User: How can a nanobody grip a site where oily side chains sit among acidic ones and exposed backbone? The target is a tail fiber assembly protein from Enterobacterales.

Target sequence: MILTNFASYIPTDEDKKNIYDMGLGIAFWCTEDGQDWYESQHLFAADSVKLVFDQNNIVRQISADVTAICPSEGMSVAEISPESVPEECWLNASEWMFDGVSIIKRAYSPAELGAQAESTKTELLETAAKKIAPLQDAEELEIATAEEREALKAWKKYRVLLNRVDTSKAPDIEWPEPPEDVA

Starting nanobody: QVQLVESGGSLVQPGGSLRLSCAASGRTSGIYIMGWFRQAPGKEREFVAAIRWSDDSTNYADSAKGRFTLSRDNTKNTVYLQMNSLKPDDTAVYYCAAVEVSRGYHPSTILAYWGQGTQVTVSS

Co-folded model of the target and the binder:
Amino acid sequence: MILTNFASYIPTDEDKKNIYDMGLGIAFWCTEDGQDWYESQHLFAADSVKLVFDQNNIVRQISADVTAICPSEGMSVAEISPESVPEECWLNASEWMFDGVSIIKRAYSPAELGAQAESTKTELLETAAKKIAPLQDAEELEIATAEEREALKAWKKYRVLLNRVDTSKAPDIEWPEPPEDVA
Amino acid sequence: QVQLVESGGSLVQPGGSLRLSCAASGRTSGIYIMGWFRQAPGKEREFVAAIRWSDDSTNYADSAKGRFTLSRDNTKNTVYLQMNSLKPDDTAVYYCAAVEVSRGYHPSTILAYWGQGTQVTVSS
Repeated sequence: MILTNFASYIPTDEDKKNIYDMGLGIAFWCTEDGQDWYESQHLFAADSVKLVFDQNNIVRQISADVTAICPSEGMSVAEISPESVPEECWLNASEWMFDGVSIIKRAYSPAELGAQAESTKTELLETAAKKIAPLQDAEELEIATAEEREALKAWKKYRVLLNRVDTSKAPDIEWPEPPEDVA
Repeated sequence: QVQLVESGGSLVQPGGSLRLSCAASGRTSGIYIMGWFRQAPGKEREFVAAIRWSDDSTNYADSAKGRFTLSRDNTKNTVYLQMNSLKPDDTAVYYCAAVEVSRGYHPSTILAYWGQGTQVTVSS
């Protein structure tokens, strides 16, 4: 079963209206056909897996328990057989899409791939800086061991190569290999 | 099931103060919001104040703002409504309410629980 394109609404039923008036993040959701989310939960099979997916079909929530998920503006809810759920989807739902039948691996746009590569480059540069700082201090104080001088050179070379990485070529990026840790 | 017990309702003079308490018991781990409603004779039940359990965010009806303060004890399932500058129009049965959500991090199932009510009367 699939319930599509939820939107917020102001309930008119007295019990729902009382809850709505409390505010504080409580929202009521219905489909285009006027199906209330909370009333529709009993329509899902107890033994199915429920997933929430957005307007780009990206999986945002997944649970065997329909009461553990909630759609928001523009989202949809589907149920599928547990056997059809990729094991890794439970750990990282946003890496997956729903095509109307199956959960499939998410396809990223070139812009998204470039942004991911830029984030990776930033993290690697930060790691290199943390490795370099104490080695540079030892060198400047003239107390560096031979191993520390070699490590400093290796990490500086790595940082130079890393800064030259062109992330616009994602996913076709050849990352430089980090030096082995001194200890 | 969650059970709610109100206390502190009384007869007070205009300009007086009262503190209402509501204690929750039973399966309280799912409580998302607790708050207060009131119902005067011949009128519909109206929202007064609510507090969110996760971060103590509060919401007040216009009739309560500036006069009423909702708080809770972080170590207990109890909310307090401090009512100051009481007026005859505040005369009502005050009901504690709790909204339970299912397990998880989202308010995906909404069940409301109500107390029996405590009478507040403001008259000279």

Advisor: It has to cover the oily surface while giving polar groups partners in place of water. With each chain numbered sequentially, without an antibody scheme, the starting framework, CDR1 and CDR2 gather around target M22 and L24, while CDR3 reaches target I19, Y38, Q41, D65 and T67. All structures and binding effects here are computed, and none is measured.

User: What happens to affinity when N59→V + S108→L + A112→V is introduced into the binder?

Advisor: Predicted affinity falls sharply. In the starting design, binder N59 hydrogen-bonds to the backbone of target M22, S108 bonds to target Q41 and T67, and A112 rests on target I19. Losing polar side chains may be costly, but this candidate has no reliable pose to show which swap matters.

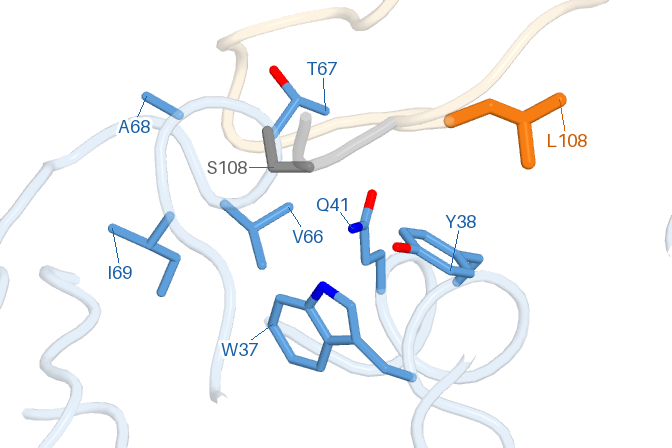
S108→L overlaid on the earlier pose near target Y38, Q41 and T67, with the old side chain gray, the new one orange and target residues blue. These views use one predicted model apiece and draw its polar contacts as dashes; the text counts only contacts that most of the models share.

User: Does I51→L + S102→T + I110→W hurt or help binding?

Advisor: Neither, by prediction, so the start remains the running best. In CDR3, W110 keeps target I19 and trades Y38 for I26 and F28, while binder T102 and T109 lose hold of target T67. New packing may offset those losses. Binder position 51 only grazes target L24 either way.

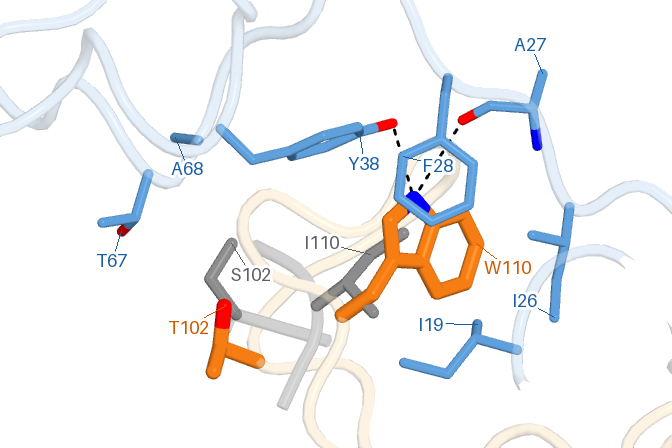
I110→W + S102→T with target I19, I26, F28, Y38 and T67.

User: What's N59→I + S102→K + P107→I likely to do to binding?

Advisor: It is predicted to diminish it greatly. The original residues hydrogen-bond to target M22, T67 and Y38, respectively. Isoleucine cannot reproduce asparagine's side-chain bond, and replacing proline may loosen CDR3, but no dependable pose emerges to check either idea.

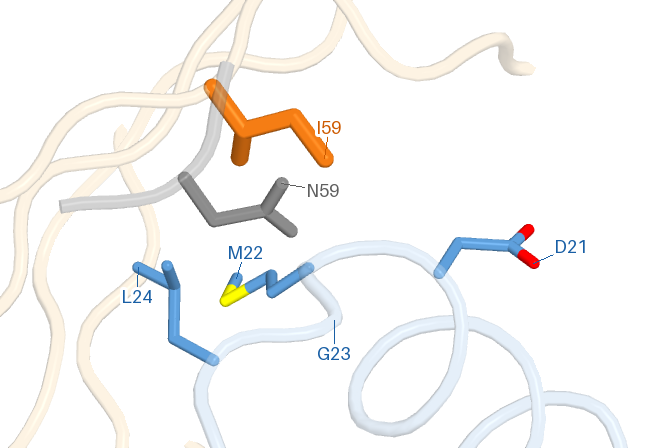
N59→I beside target D21, M22, G23 and L24.

User: How's binding affected by S57→R + S108→R?

Advisor: Hardly at all in the predictions, and the running best stands. In CDR2, R57 settles against target L24, which serine only brushes. R108 finds no stable partner, giving up serine's bonds to target Q41 and T67, so gain and loss plausibly cancel.

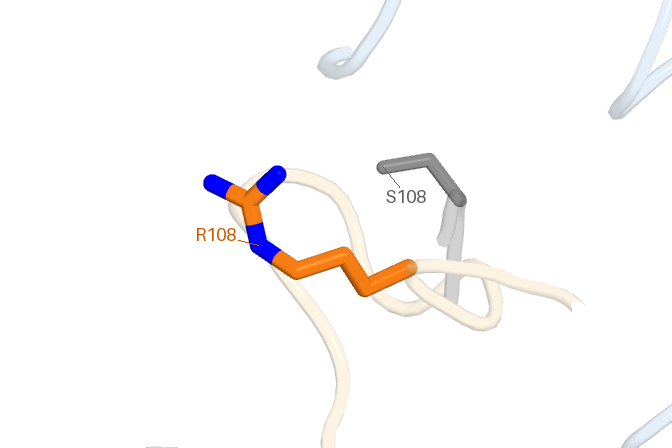
S108→R, with the old binder overlaid on the new pose and no target residue near enough to draw.

User: Imagine a candidate differing from the running best only by T58→I + N59→F + R103→F. How would its affinity compare?

Advisor: Its modelled affinity is much lower, and its placement is uncertain. Phenylalanine can supply neither binder N59's hydrogen bond to target M22 nor R103's salt bridge to target D65, which may explain the drop. Binder T58 has little contact to lose.

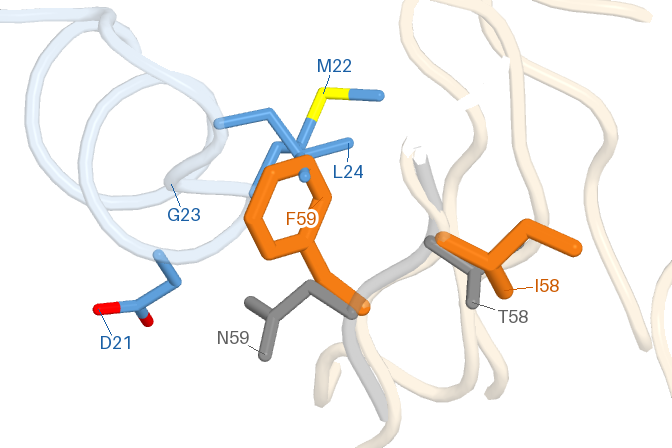
T58→I + N59→F overlaid on the earlier pose near target D21, M22 and L24.

User: I'm curious whether I33→L + T58→I leaves the target bound more firmly.

Advisor: No, about as firmly by prediction, so neither swap is kept. In CDR1, L33 covers target M22, L24 and I26 just as isoleucine does, consistent with their similar size and oiliness. Binder position 58 stays at the fringe.

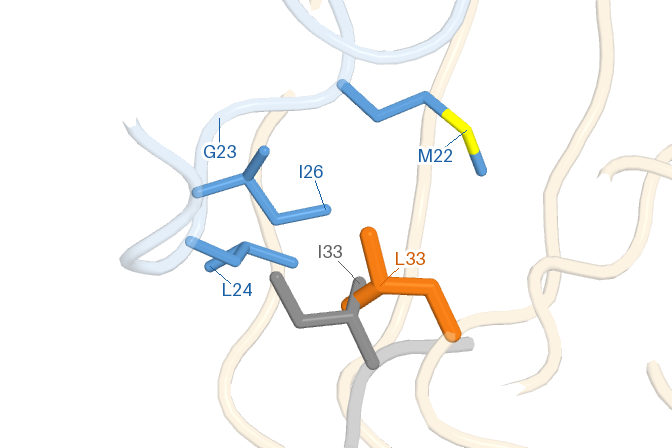
I33→L with target M22, L24 and I26.

User: What happens to affinity with S57→R + S108→R + I110→L?

Advisor: Predicted affinity rises greatly, and all three swaps enter the running best. Binder L110 keeps target Y38 and exchanges I19 for K16 and F28, while R57 lies against target L24. R108 retains the backbone bond to target Q41, hydrogen-bonds to T67 and takes over the D65 salt bridge from binder R103.

The arginines alone make little difference, so I110→L is decisive in this background. Leucine's different branching may seat the loop so that R108 reaches the acid.

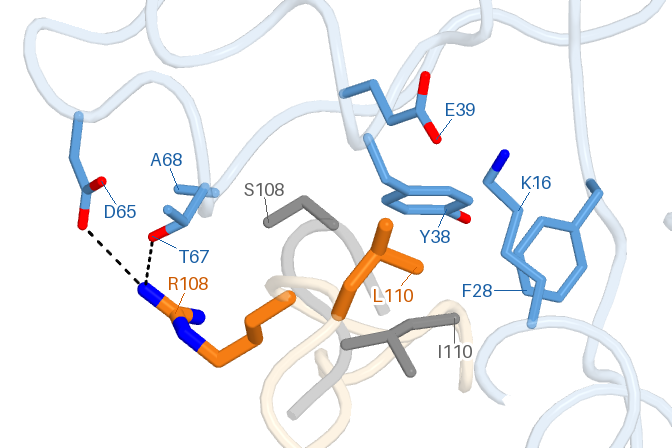
S108→R + I110→L with target K16, F28, Y38, D65 and T67.

User: Say whether P107→L + T109→V hurts or helps.

Advisor: It hurts predicted binding badly. Binder L107 still touches target I26 but meets Y38 through a backbone bond instead of packing, and V109 loses threonine's contact with target T67. Between them, R108 loses its bonds to target D65 and T67, suggesting that it is sensitive to its neighbours.

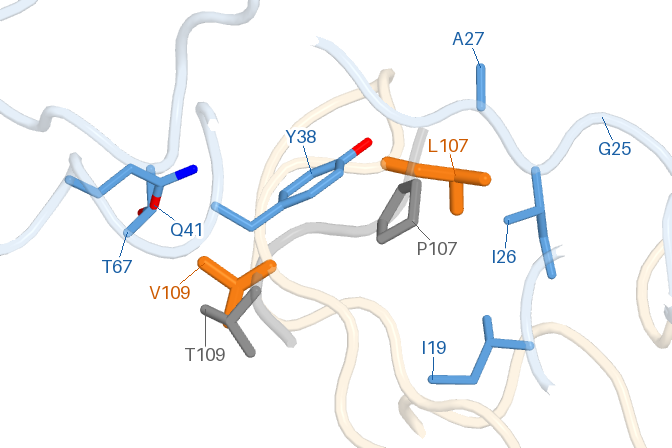
P107→L + T109→V with target I26, Y38, Q41 and T67.

User: What's A50→G + I51→V + L110→F likely to do?

Advisor: Binding is expected to weaken greatly. Binder G50 lacks the methyl that rests on target M22, V51 stays peripheral, and F110 leaves target K16 and F28 for I19. The binder shifts and R108's salt bridge breaks, perhaps from lost packing at 50 or added bulk at 110.

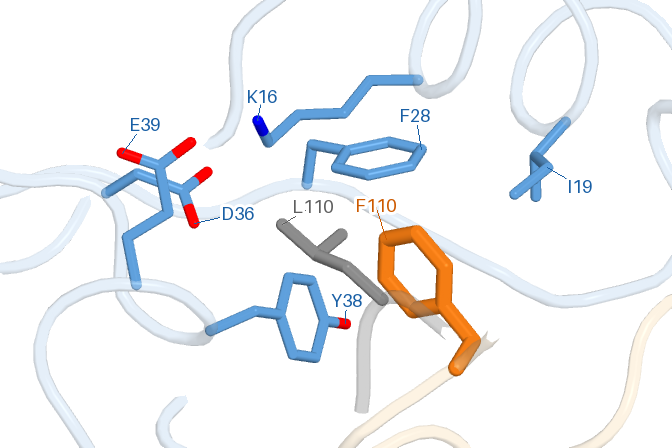
L110→F with target K16, I19, F28 and Y38.

User: How's binding affected by M34→Y + R52→F + N59→D?

Advisor: Very negatively in the predictions, with no trustworthy pose. In the running best, R52 bonds to the target backbone at L24, and N59 does so at D21 and M22. Aspartate cannot donate those bonds and brings negative charge near target D21. Binder M34 scarcely meets the target, so any harm from tyrosine may be indirect.

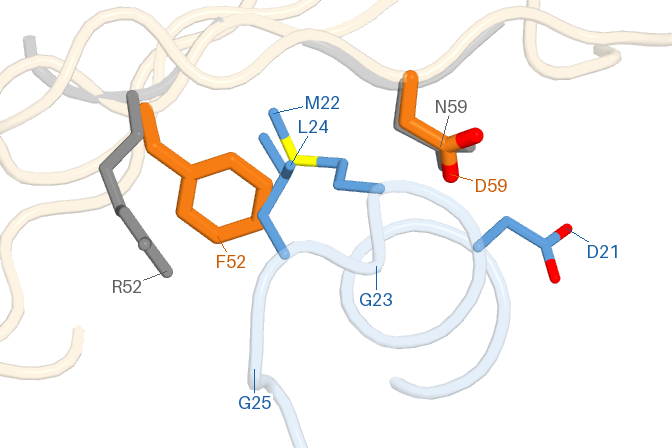
R52→F + N59→D overlaid on the earlier pose near target D21, M22 and L24.

User: Picture the running best with I33→L + R108→W + L110→Y. How would affinity compare?

Advisor: Computed affinity is far lower. L33 preserves its contacts, W108 lies against target Y38, T67 and C70, and Y110 gains target I19, I26 and a backbone bond to A27 while losing K16. However, the D65 salt bridge disappears, the binder moves, and N59 loses its bond to target D21. Aromatic packing apparently cannot compensate.

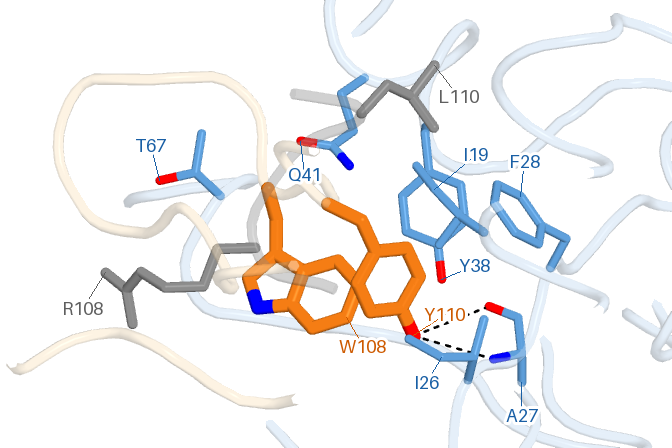
R108→W + L110→Y near target A27, F28, Y38 and T67, with the old binder overlaid on the new pose.

User: I wonder whether R52→N + P107→L holds the target more firmly than the running best does.

Advisor: Yes, more firmly by prediction, and both swaps are carried forward. N52 gives up arginine's bond to the target L24 backbone, while L107 keeps target Y38 and moves from I26 to I19. A better oily fit is plausible, but P107→L fares badly alongside T109→V, so context seems to matter and neither swap earns sole credit.

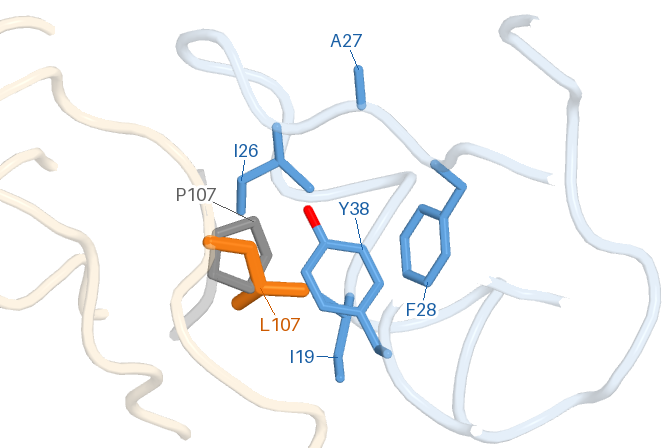
P107→L with target I19, I26, F28 and Y38.

User: What happens to affinity when R108→Y + L110→M goes in?

Advisor: Modelled affinity falls steeply. Y108 keeps the backbone bond to target Q41 and touches Y38, but loses D65 and T67. M110 trades target K16 for I19, and binder L107 comes away from target I19 and Y38. Both lost charge pairing and disturbed packing could contribute.

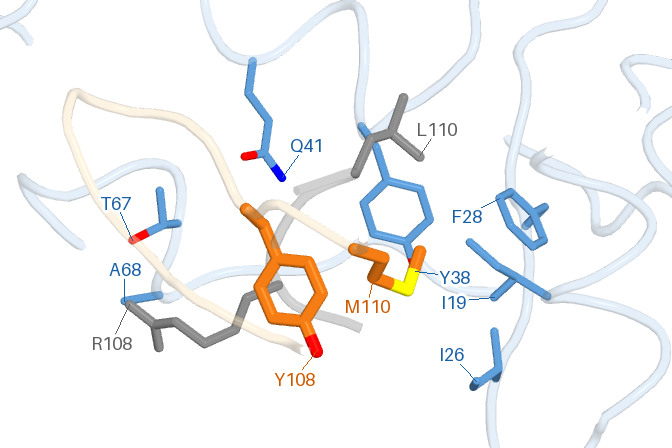
R108→Y + L110→M with target I19, F28, Y38, Q41 and T67.

User: Does I33→A + V99→D + L110→I hurt or help?

Advisor: It is predicted to hurt severely, and the pose changes. A33 largely withdraws from target M22, L24 and I26, while I110 trades target K16 for I19. D99 puts a charge where valine covers target I19 and M22, probably paying a high price for shedding water.

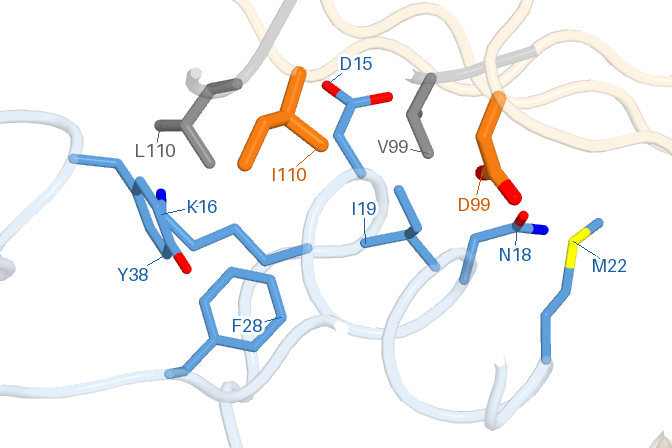
V99→D + L110→I with target N18, I19, M22, F28 and Y38.

User: What's M34→S + T58→V + Y105→R likely to do to binding?

Advisor: The prediction is a large loss. The original residues only skim the target around M22, L24 and G25, and the replacements add nothing, so their own contacts don't explain it. Binder R108 loses its bonds to target Q41, D65 and T67, suggesting an indirect change in CDR3's shape.

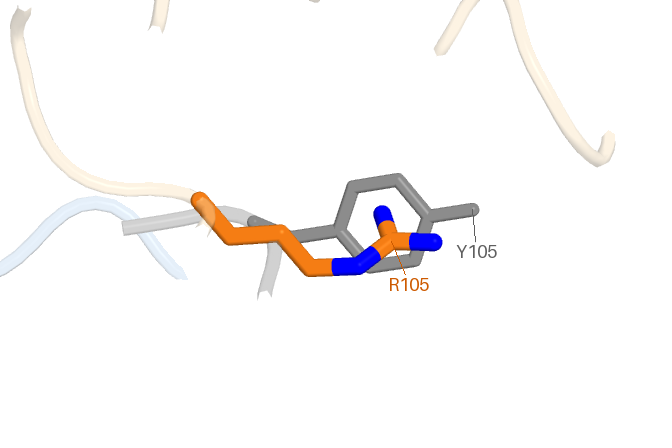
Y105→R, with no target residue close enough to show.

User: How's binding affected by G35→P + L110→I + A112→L?

Advisor: Very negatively, according to the computation. In the running best, G35 lies just beside target M22, L110 meets target K16, F28 and Y38, and A112 touches target I19. Proline may distort its strand and L112 may crowd the interface, but without a credible pose the cause stays open.

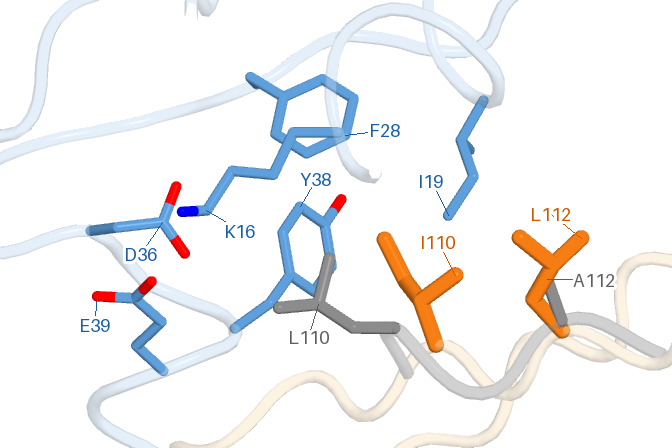
L110→I + A112→L overlaid on the earlier pose near target K16, I19, F28 and Y38.

User: Which design comes out best overall?

Advisor: The one carrying R52→N + S57→R + P107→L + S108→R + I110→L, predicted to bind far better than the start, with a confidently modelled interface.

Final sequence: QVQLVESGGSLVQPGGSLRLSCAASGRTSGIYIMGWFRQAPGKEREFVAAINWSDDRTNYADSAKGRFTLSRDNTKNTVYLQMNSLKPDDTAVYYCAAVEVSRGYHLRTLLAYWGQGTQVTVSS

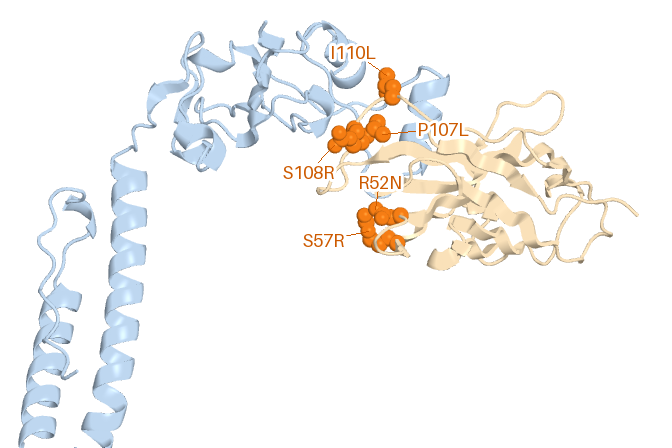
The whole final complex, with the target pale blue, the binder pale orange and side chains that differ from the start as orange spheres.

User: What does this target want from a binder?

Advisor: The predictions favor oily cover for target I19, M22, L24 and I26, supplied by binder I33 (leucine seems tolerated), A50, V99 and A112. Framework F37, F47 and W114 add packing around target N18 and M22, though they go untested. In CDR3, they favor leucine at 110 against target K16, F28 and Y38, together with arginine at 108 for target D65 and T67. Leucine at 107 is favored when accompanied by binder N52 and T109.

They also favor keeping binder N59 for the target backbone at D21 and M22: every candidate replacing it lacks a reliable pose, although each carries other swaps. With the same caution, they argue against charge at binder position 99, smaller side chains at 33 or 50, aromatics in place of R108 or L110, and changes that pull R108 away from target D65.